Antibody mutations against a RelE/StbE family toxin

The target was a bacterial RelE/StbE family addiction module toxin: MKPNRKQINYSIEFLSSAAKEFRKLSLEVKHSLVDPINSLGINPYSHKSKKLANSDLYRIRVGDYRVVYYTNDKDKIVVITKIGHRKEVYK

The starting antibody Fv, numbered sequentially along each of VH and VL, was: VH: EVQLVQSGAEVKKPGESLKISCKASGYTLSGYWIGWVRQMPGKGLEWMGIILLDDSDIRYSPSFQGQVTISADKSISTAYLQWSSLKASDTAMYYCAREAKFNPGLAYWGQGTLVTVSS VL: DIQMTQSPSSLSASVGDRVTITCQASQDIKYELNWYQQKPGKAPKLLIYDAKFLQTGVPSRFSGSGSGTDFTLTISSLQPEDIATYYCQQVYDKNGRTFGQGTKVEIK

The predicted pose of the binder on its target:
């Protein structure tokens, strides 16, 4: 049994603006976002993640919604910067 | 590893002021909500109010509006509850608690601060 | 101001019993209700959020149900460590997130 598997566990934090955005979402949308956001704590660089052009930001998709974040690998933090409907989150 | 550490027990007289604190530790940014809950001796829980730690959104229960001041200092991840003039009826255990990341449930609780106000 | 009424105010049950606690809101609060457990001398602990979702680390014998005005916390098989006072809390009113009066659960 090889013990070399490294589990990376990032803490998930929100900017104040993202916390307010999340709180405004409908209950059903909030529930749908929980597992995807928590999965960023296991691996914020999975194949579901897309690095946004000309930035240090990443995003994941959940239905019609997008979660935008950056990482601090030194401190093992994922910082959620924006949550919103795909028509509104990027512009 | 979120921990909420409250300031120590207080014994005060009516009319005195008091400010108690709740310090969050761990990697916590200002994007989370800290609530205050009163529990009078032998009684149930009472929601007092809540603050977003960046001090941009403060909400009070109607029963506590104007009776206490809730504030925060985001630079040290600390929330405060304060009275300008204590009454004997303010004798209680005071808890701070942080909302969960994804819901308004109070998922993390301080150890409580016992405030005793007597002549 | 939304009133939350718990029933019963206290109960005694045997280890292994199914225990049911109810909470009634004075108005429609959708699913915006939480349940807490408080053991003597301890801070409360979140059990259930948004009526039916288990908080991380809470045993599966706890479950929540209901919507609108009528909500239920169920302990499917009471254990000795479940001796506590249980509180519901509505969070529908952002400025008045009132708790119920509590239900004390004891082992007989």
């Amino acid at each position: 049994m090889k013990p070399n598997r490294k589990q990376i566990n990032y803490s998930i934090e929100f900017l104040s603006s993202a916390a307010k955005e999340f709180r405004k979402l409908s209950l059903e949308v909030k529930h749908s976002l929980v597992d995807p956001i928590n999965s960023l704590g296991i691996n914020p660089y999975s194949h579901k993640s897309k690095k946004l052009a000309n930035s240090d930001l990443y995003r994941i998709r959940v239905g019609d919604y997008r979660v935008v974040y950056y990482t601090n690998d030194k401190d093992k933090i994922v910082v959620i910067t924006k949550i919103g409907h795909r028509k509104e989150v990027y512009k | 590893e979120v921990q909420l550490v409250q300031s120590g027990a207080e014994v005060k007289k009516p009319g005195e002021s008091l400010k108690i604190s709740c310090k969050a530790s761990g990697y916590t940014l200002s994007g989370y909500w800290i609530g205050w809950v009163r529990q009078m001796p032998g009684k149930g829980l009472e929601w007092m109010g809540i603050i977003l730690l960046d001090d941009s959104d403060i909400r009070y229960s109607p029963s506590f509006q104007g009776q206490v001041t809730i504030s925060a200092d985001k630079s040290i991840s600390t929330a405060y509850l304060q009275w300008s003039s204590l009454k004997a009826s303010d004798t209680a255990m005071y808890y701070c608690a942080r909302e969960a990341k994804f819901n308004p449930g109070l998922a993390y609780w301080g150890q409580g601060t016992l405030v005793t106000v007597s002549s | 101001d939304i009133q939350m009424t718990q029933s019963p105010s206290s109960l005694s049950a045997s280890v292994g019993d199914r225990v049911t606690i109810t909470c009634q809101a004075s108005q429609d609060i959708k699913y915006e209700l939480n349940w807490y457990q408080q053991k003597p001398g301890k801070a409360p602990k979140l059990l259930i959020y948004d009526a039916k979702f288990l908080q991380t680390g809470v045993p599966s014998r706890f479950s929540g149900s209901g919507s609108g005005t009528d909500f239920t916390l169920t302990i499917s098989s009471l254990q000795p460590e479940d001796i506590a006072t249980y509180y519901c809390q509505q969070v529908y009113d952002k400025n008045g997130r009132t708790f119920g009066q509590g239900t004390k659960v004891e082992i007989k």

All structures and effects described here are computed predictions, not measurements, and real binding may differ.

1. Against the starting design, tyrosine in place of VL Phe53 won on predicted binding. The starting antibody had no reliable placement on the target, whereas the variant rested this CDR-L2 ring against target His31. Tyrosine keeps the aromatic ring and adds a hydroxyl, which may suit a polar neighbour such as histidine. The mutation was carried forward.

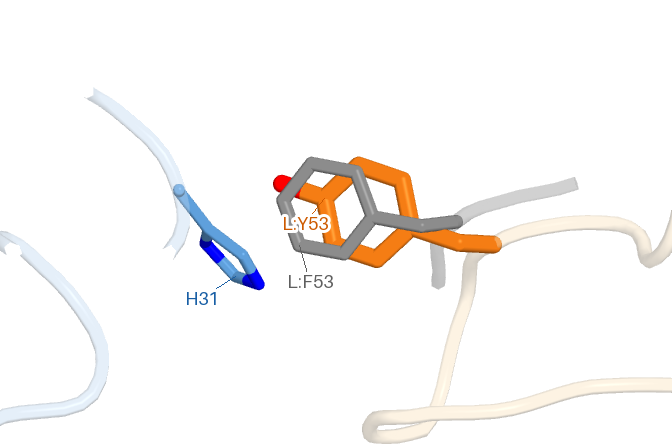
Tyrosine in place of VL Phe53 beside target His31, with the old side chain gray, the new one orange and the target blue. The close-ups each come from a single predicted structure, whose polar contacts are dashed; only those that persist from model to model count as bonds in the text.

2. Asparagines in place of VH Ser30 and VH Tyr32 modified CDR-H1, and predicted affinity fell far below that of the best design so far. The serine had only grazed target Ser16, but the tyrosine had lain against target Glu13 and hydrogen-bonded to it and to the backbone of target Ile12. The variant could not be placed reliably. Asparagine may be too short to do the tyrosine's work, although neither mutation was tested alone.

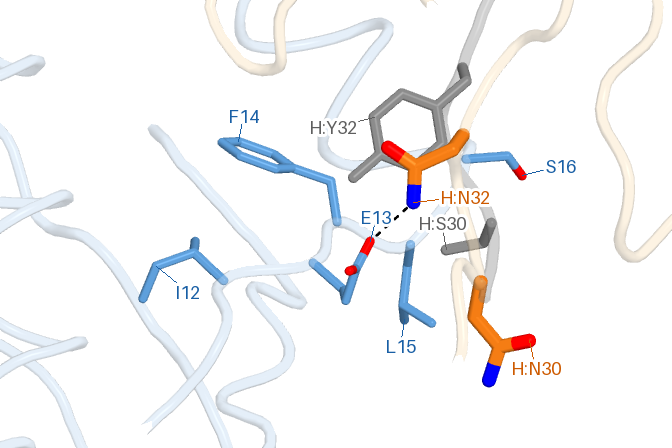
Asparagines in place of VH Ser30 and VH Tyr32, with target Ile12 through Ser16.

3. With tryptophan in place of VH Tyr27, the antibody was expected to bind less avidly than the best design so far. The CDR-H1 tyrosine had leaned on target Glu13, and after its replacement the binding geometry became uncertain. Both residues are aromatic, so the larger ring system may have fitted poorly.

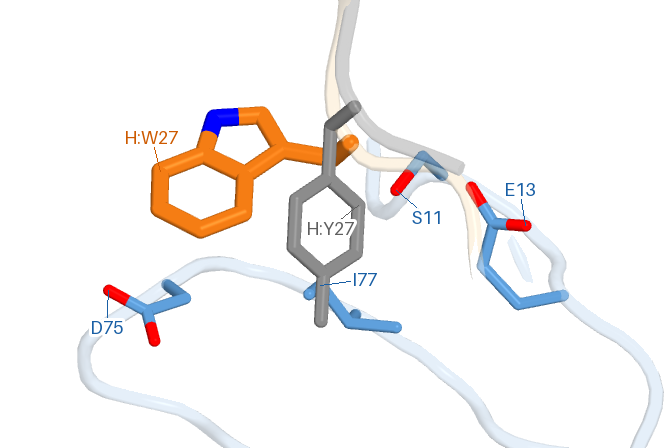
Tryptophan in place of VH Tyr27, with target Ser11, Glu13, Asp75 and Ile77.

4. Serine in place of VH Gly31, with leucine in place of VH Lys101, was flagged for a large loss of predicted affinity. The CDR-H1 glycine had made a backbone-to-backbone hydrogen bond with target Phe14. The CDR-H3 lysine had lain along target Ile12 and Phe14 and hydrogen-bonded to the Ile12 backbone. No dependable complex emerged for the variant. Glycine allows close approaches and backbone shapes that serine may not, but this pair could not separate the two effects.

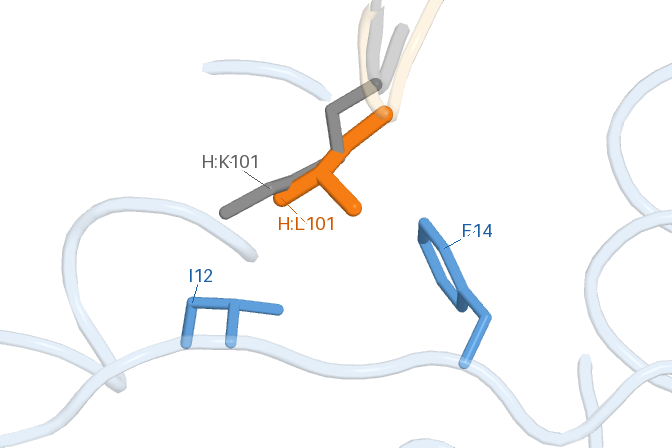
Leucine in place of VH Lys101, with target Ile12 and Phe14.

5. Against the best design so far, leucine in place of VH Lys101 with glutamate in place of VH Pro104 won on predicted binding by a wide margin. The leucine still met target Ile12 and Phe14, a natural hydrophobic pairing, though the lysine's hydrogen bond was lost, as was the bond from VH Tyr32 to target Glu13. Further along CDR-H3, the proline had made no lasting contact, while the glutamate settled against the oppositely charged target Arg23. Both mutations were carried forward, with neither earning sole credit. The leucine's presence here made the serine the likelier cause of the loss in variant 4.

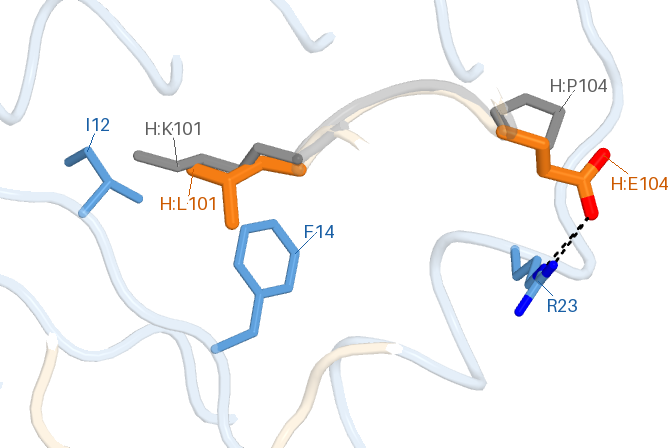
Leucine in place of VH Lys101 and glutamate in place of VH Pro104, with target Ile12, Phe14 and Arg23.

6. The next variant had glutamine in place of VH Asp57 and proline in place of VL Asp50, and its computed affinity dropped steeply. VH Asp57, in CDR-H2, had only brushed target Lys20. VL Asp50, in CDR-L2, had sat against target Leu27 and His31 and hydrogen-bonded to the histidine. The variant's placement was uncertain. Proline cannot supply that bond and restricts the backbone, making it the more plausible cause.

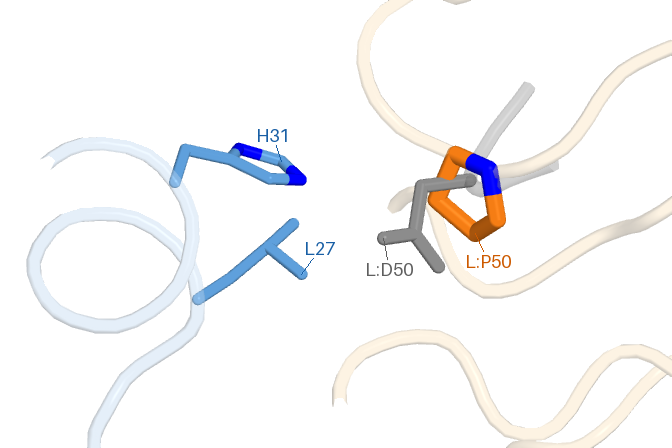
Proline in place of VL Asp50, laid onto the earlier design's pose, with target Leu27 and His31.

7. With valine in place of VH Leu29 and tryptophan in place of VH Phe102, the antibody was predicted to bind far less avidly. In CDR-H1, valine kept the leucine's contacts with target Glu13 but no longer reached target Val79. In CDR-H3, tryptophan met the same target residues as phenylalanine: Phe14, Phe22, Val34, Ile37 and Asn38. Elsewhere, VH Trp33 left target Arg23, while VH Asp57 gained a salt bridge with target Lys20. A bulkier ring in this largely hydrophobic patch may have shifted the interface, though its effect was not isolated.

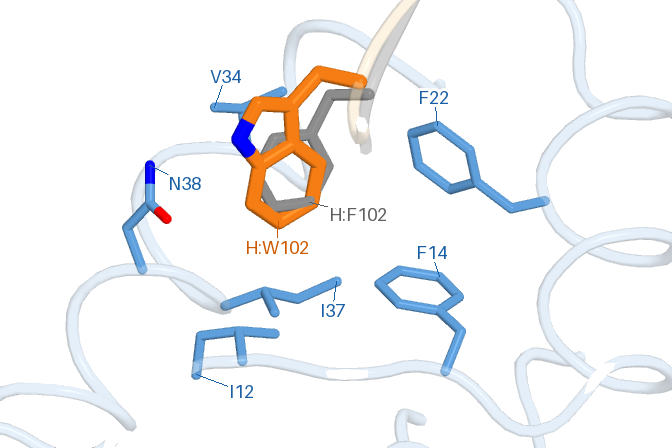
Tryptophan in place of VH Phe102, with target Ile12, Phe14, Phe22, Val34, Ile37 and Asn38.

8. For tryptophan in place of VH Gly31 and threonine in place of VL Tyr53, the prediction flagged a large affinity loss. The glycine had skimmed target Phe14, Leu15, Ser16 and Ala19, and the tyrosine had rested on target His31. The variant found no convincing position. Crowding in CDR-H1, loss of the ring in CDR-L2, or both could have been responsible.

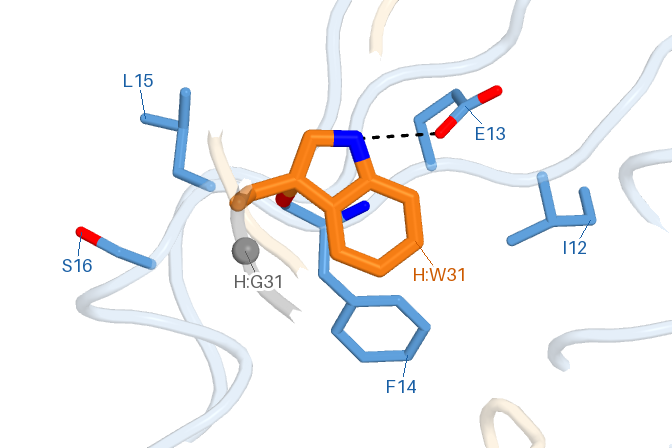
Tryptophan in place of VH Gly31, with target Ile12 through Ser16.

9. Compared with the best design so far, glycine in place of VH Leu29 came out ahead on predicted binding. It gave up the leucine's packing against target Glu13 and Val79 but kept the backbone hydrogen bond to Glu13. Nearby, VH Tyr27 gained a hydrogen bond to the backbone of target Phe14. A more flexible CDR-H1 may have settled better along this target strand, and the lost Val79 contact now looked a poor explanation for variant 7. The glycine was carried forward.

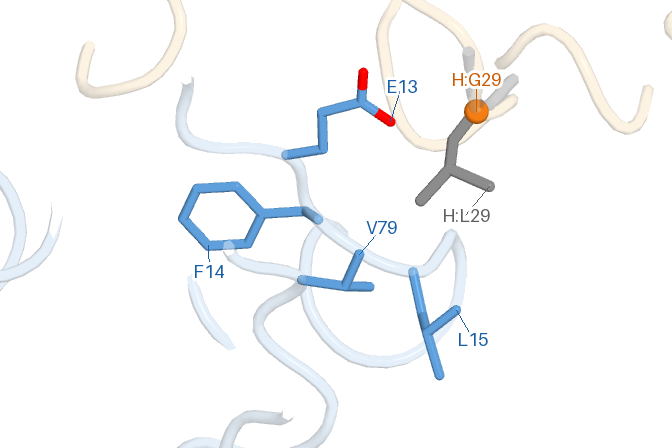
Glycine in place of VH Leu29, with target Glu13, Phe14, Leu15 and Val79.

10. Tryptophan in place of VH Glu104 altered CDR-H3, and modelled affinity fell sharply. In the best design so far, the glutamate lay against target Arg23 and formed salt bridges with it and with target Lys30. With tryptophan, the complex could not be modelled reliably. These basic helix residues appeared to favor an acidic partner over a bulky neutral one.

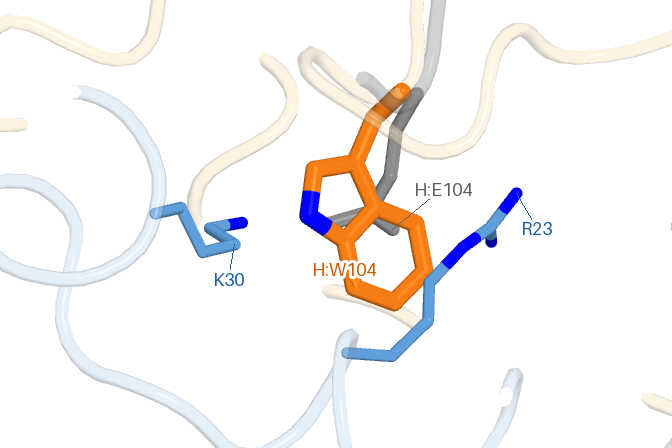
Tryptophan in place of VH Glu104, with target Arg23 and Lys30.

11. With isoleucine in place of VL Tyr31, the antibody was expected to bind much as before. The CDR-L1 tyrosine had scarcely reached target Leu27, whereas isoleucine nestled against it. The closer hydrophobic contact brought no evident benefit, and the mutation was not kept.

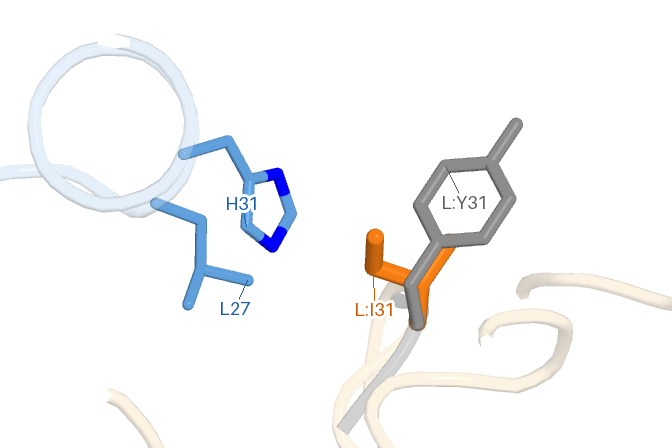
Isoleucine in place of VL Tyr31, with target Leu27 and His31.

12. Asparagine in place of VL Asp50 was flagged for a large drop in computed affinity. The aspartate's packing and hydrogen bond with target His31 disappeared, and its contact with target Leu27 became faint. VH Ser30 also lost its bonds to target Ser16 and VH Glu104 its salt bridge with target Lys30, although VH Gly31 gained a backbone bond with target Phe14. Because asparagine is nearly the same size as aspartate, the carboxylate itself probably mattered, which also fitted variant 6.

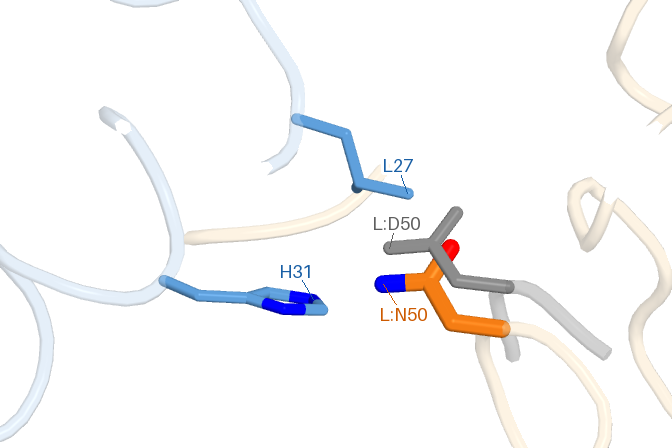
Asparagine in place of VL Asp50, with target Leu27 and His31.

13. Against the best design so far, tyrosine in place of VH Leu101 lost on predicted binding. Leucine had contacted target Ile12 and Phe14, whereas tyrosine met target Glu13 and Phe14. VH Tyr27 lost its bond to the target backbone, VH Glu104 its bridge to target Lys30, and VL Asp50 its packing against target His31. The larger, more polar ring seemed a poorer match for this hydrophobic spot.

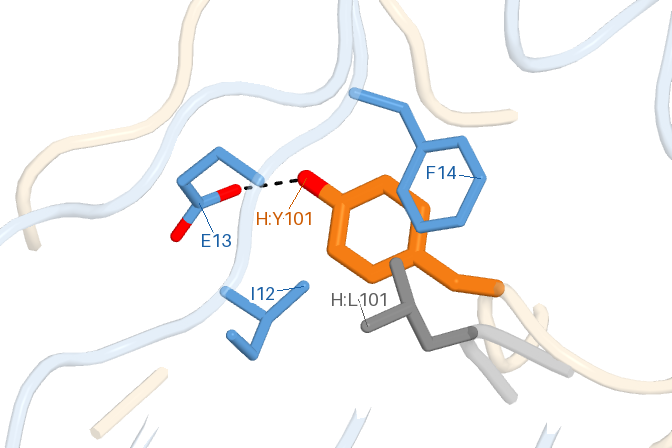
Tyrosine in place of VH Leu101, with target Ile12, Glu13 and Phe14.

14. The antibody next received tryptophan in place of VH Gly31 and methionine in place of VL Tyr31, and its predicted affinity fell a long way. Methionine, like tyrosine, only grazed target Leu27. Tryptophan replaced the glycine's light touches with packing along target Glu13 through Ser16, but VH Tyr27 lost its hold on target Glu13 and Phe14, and VH Ser30 its backbone bond to target Ser16. New salt bridges from VH Asp55 and VH Asp57 to target Lys20 did not compensate. The tryptophan may have displaced CDR-H1, although it was never tested alone.

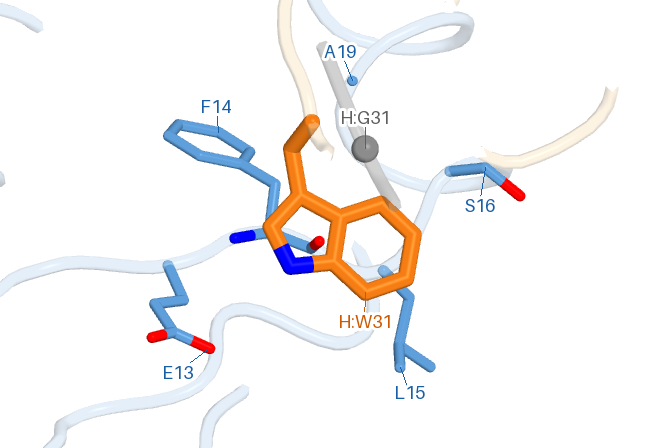
Tryptophan in place of VH Gly31, with target Glu13 through Ser16 and Ala19.

15. With histidine in place of VL Tyr31, the antibody was predicted to bind about as avidly as the best design so far. Either ring made only glancing contact with target Leu27. VH Glu104 lost its salt bridge with target Lys30, while VL Arg97 was no longer close to the like charge of target Arg23. These changes may have cancelled, or each may have mattered little. The tyrosine stayed.

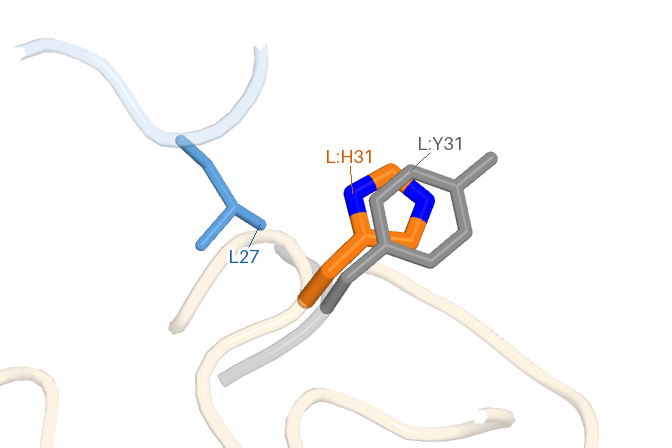
Histidine in place of VL Tyr31, with target Leu27.

16. For methionine in place of VH Trp33, the prediction signalled a large affinity loss. The CDR-H1 tryptophan had spanned Ala19, Lys20 and Arg23 on a target helix, but methionine reached only Arg23. The other contact changes matched those tolerated in variant 15, so losing the broad, flat ring was the likelier explanation.

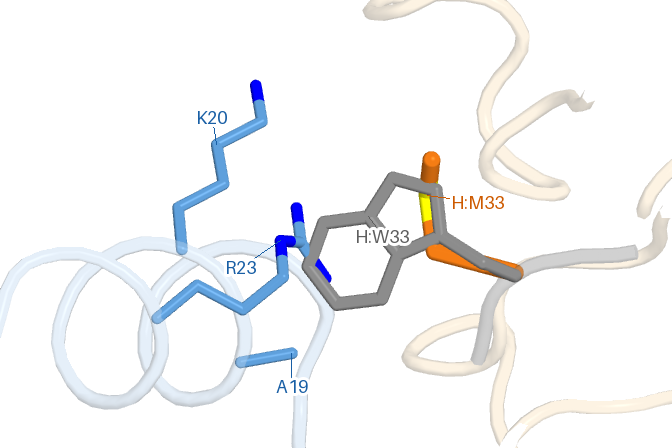
Methionine in place of VH Trp33, with target Ala19, Lys20 and Arg23.

The best design overall was variant 9, predicted to bind far better than the start and with a confidently modelled interface. It carried glycine in place of VH Leu29, leucine in place of VH Lys101, glutamate in place of VH Pro104 and tyrosine in place of VL Phe53.

Its sequence was: VH: EVQLVQSGAEVKKPGESLKISCKASGYTGSGYWIGWVRQMPGKGLEWMGIILLDDSDIRYSPSFQGQVTISADKSISTAYLQWSSLKASDTAMYYCAREALFNEGLAYWGQGTLVTVSS VL: DIQMTQSPSSLSASVGDRVTITCQASQDIKYELNWYQQKPGKAPKLLIYDAKYLQTGVPSRFSGSGSGTDFTLTISSLQPEDIATYYCQQVYDKNGRTFGQGTKVEIK

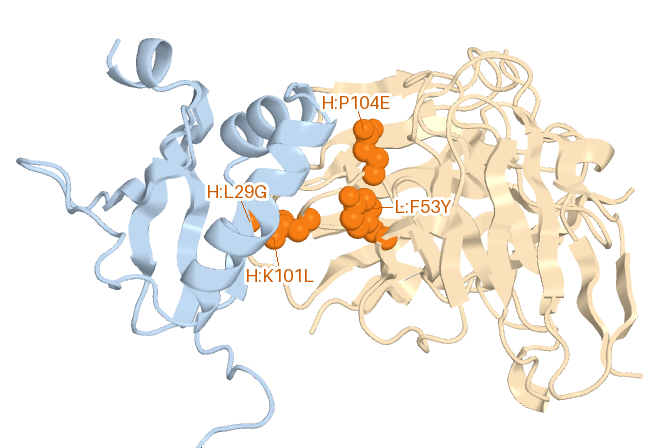
The whole final complex, with the target pale blue, the antibody pale orange and the side chains that differ from the start as orange spheres.

Along target Glu13 to Ser16, the predictions favored a close-fitting CDR-H1, with hydrogen bonds from VH Tyr27, Thr28, Gly29 and Ser30 and with glycine retained at VH 31. For the hydrophobic surface formed by target Ile12, Phe14, Phe22, Val34 and Ile37, they favored leucine at VH 101 and phenylalanine at VH 102. Against the target helices, they favored broad rings at VH Trp33 and VL Tyr53, and acidic side chains: VH Glu99 and Glu104 facing target Arg23, and VL Asp50 facing target His31. VH Leu52, Asp54 and Ser56 added contacts around target Ser16 and Lys20 but were never varied, and VL 31 tolerated isoleucine or histidine without gain.

The predictions disfavored tryptophan at VH 27 or 104, tyrosine at VH 101, and removal of the VH Trp33 ring or the VL Asp50 charge. On the weaker evidence of paired mutations, they also argued against adding a side chain at VH 31, shortening VH Tyr32 or enlarging VH Phe102.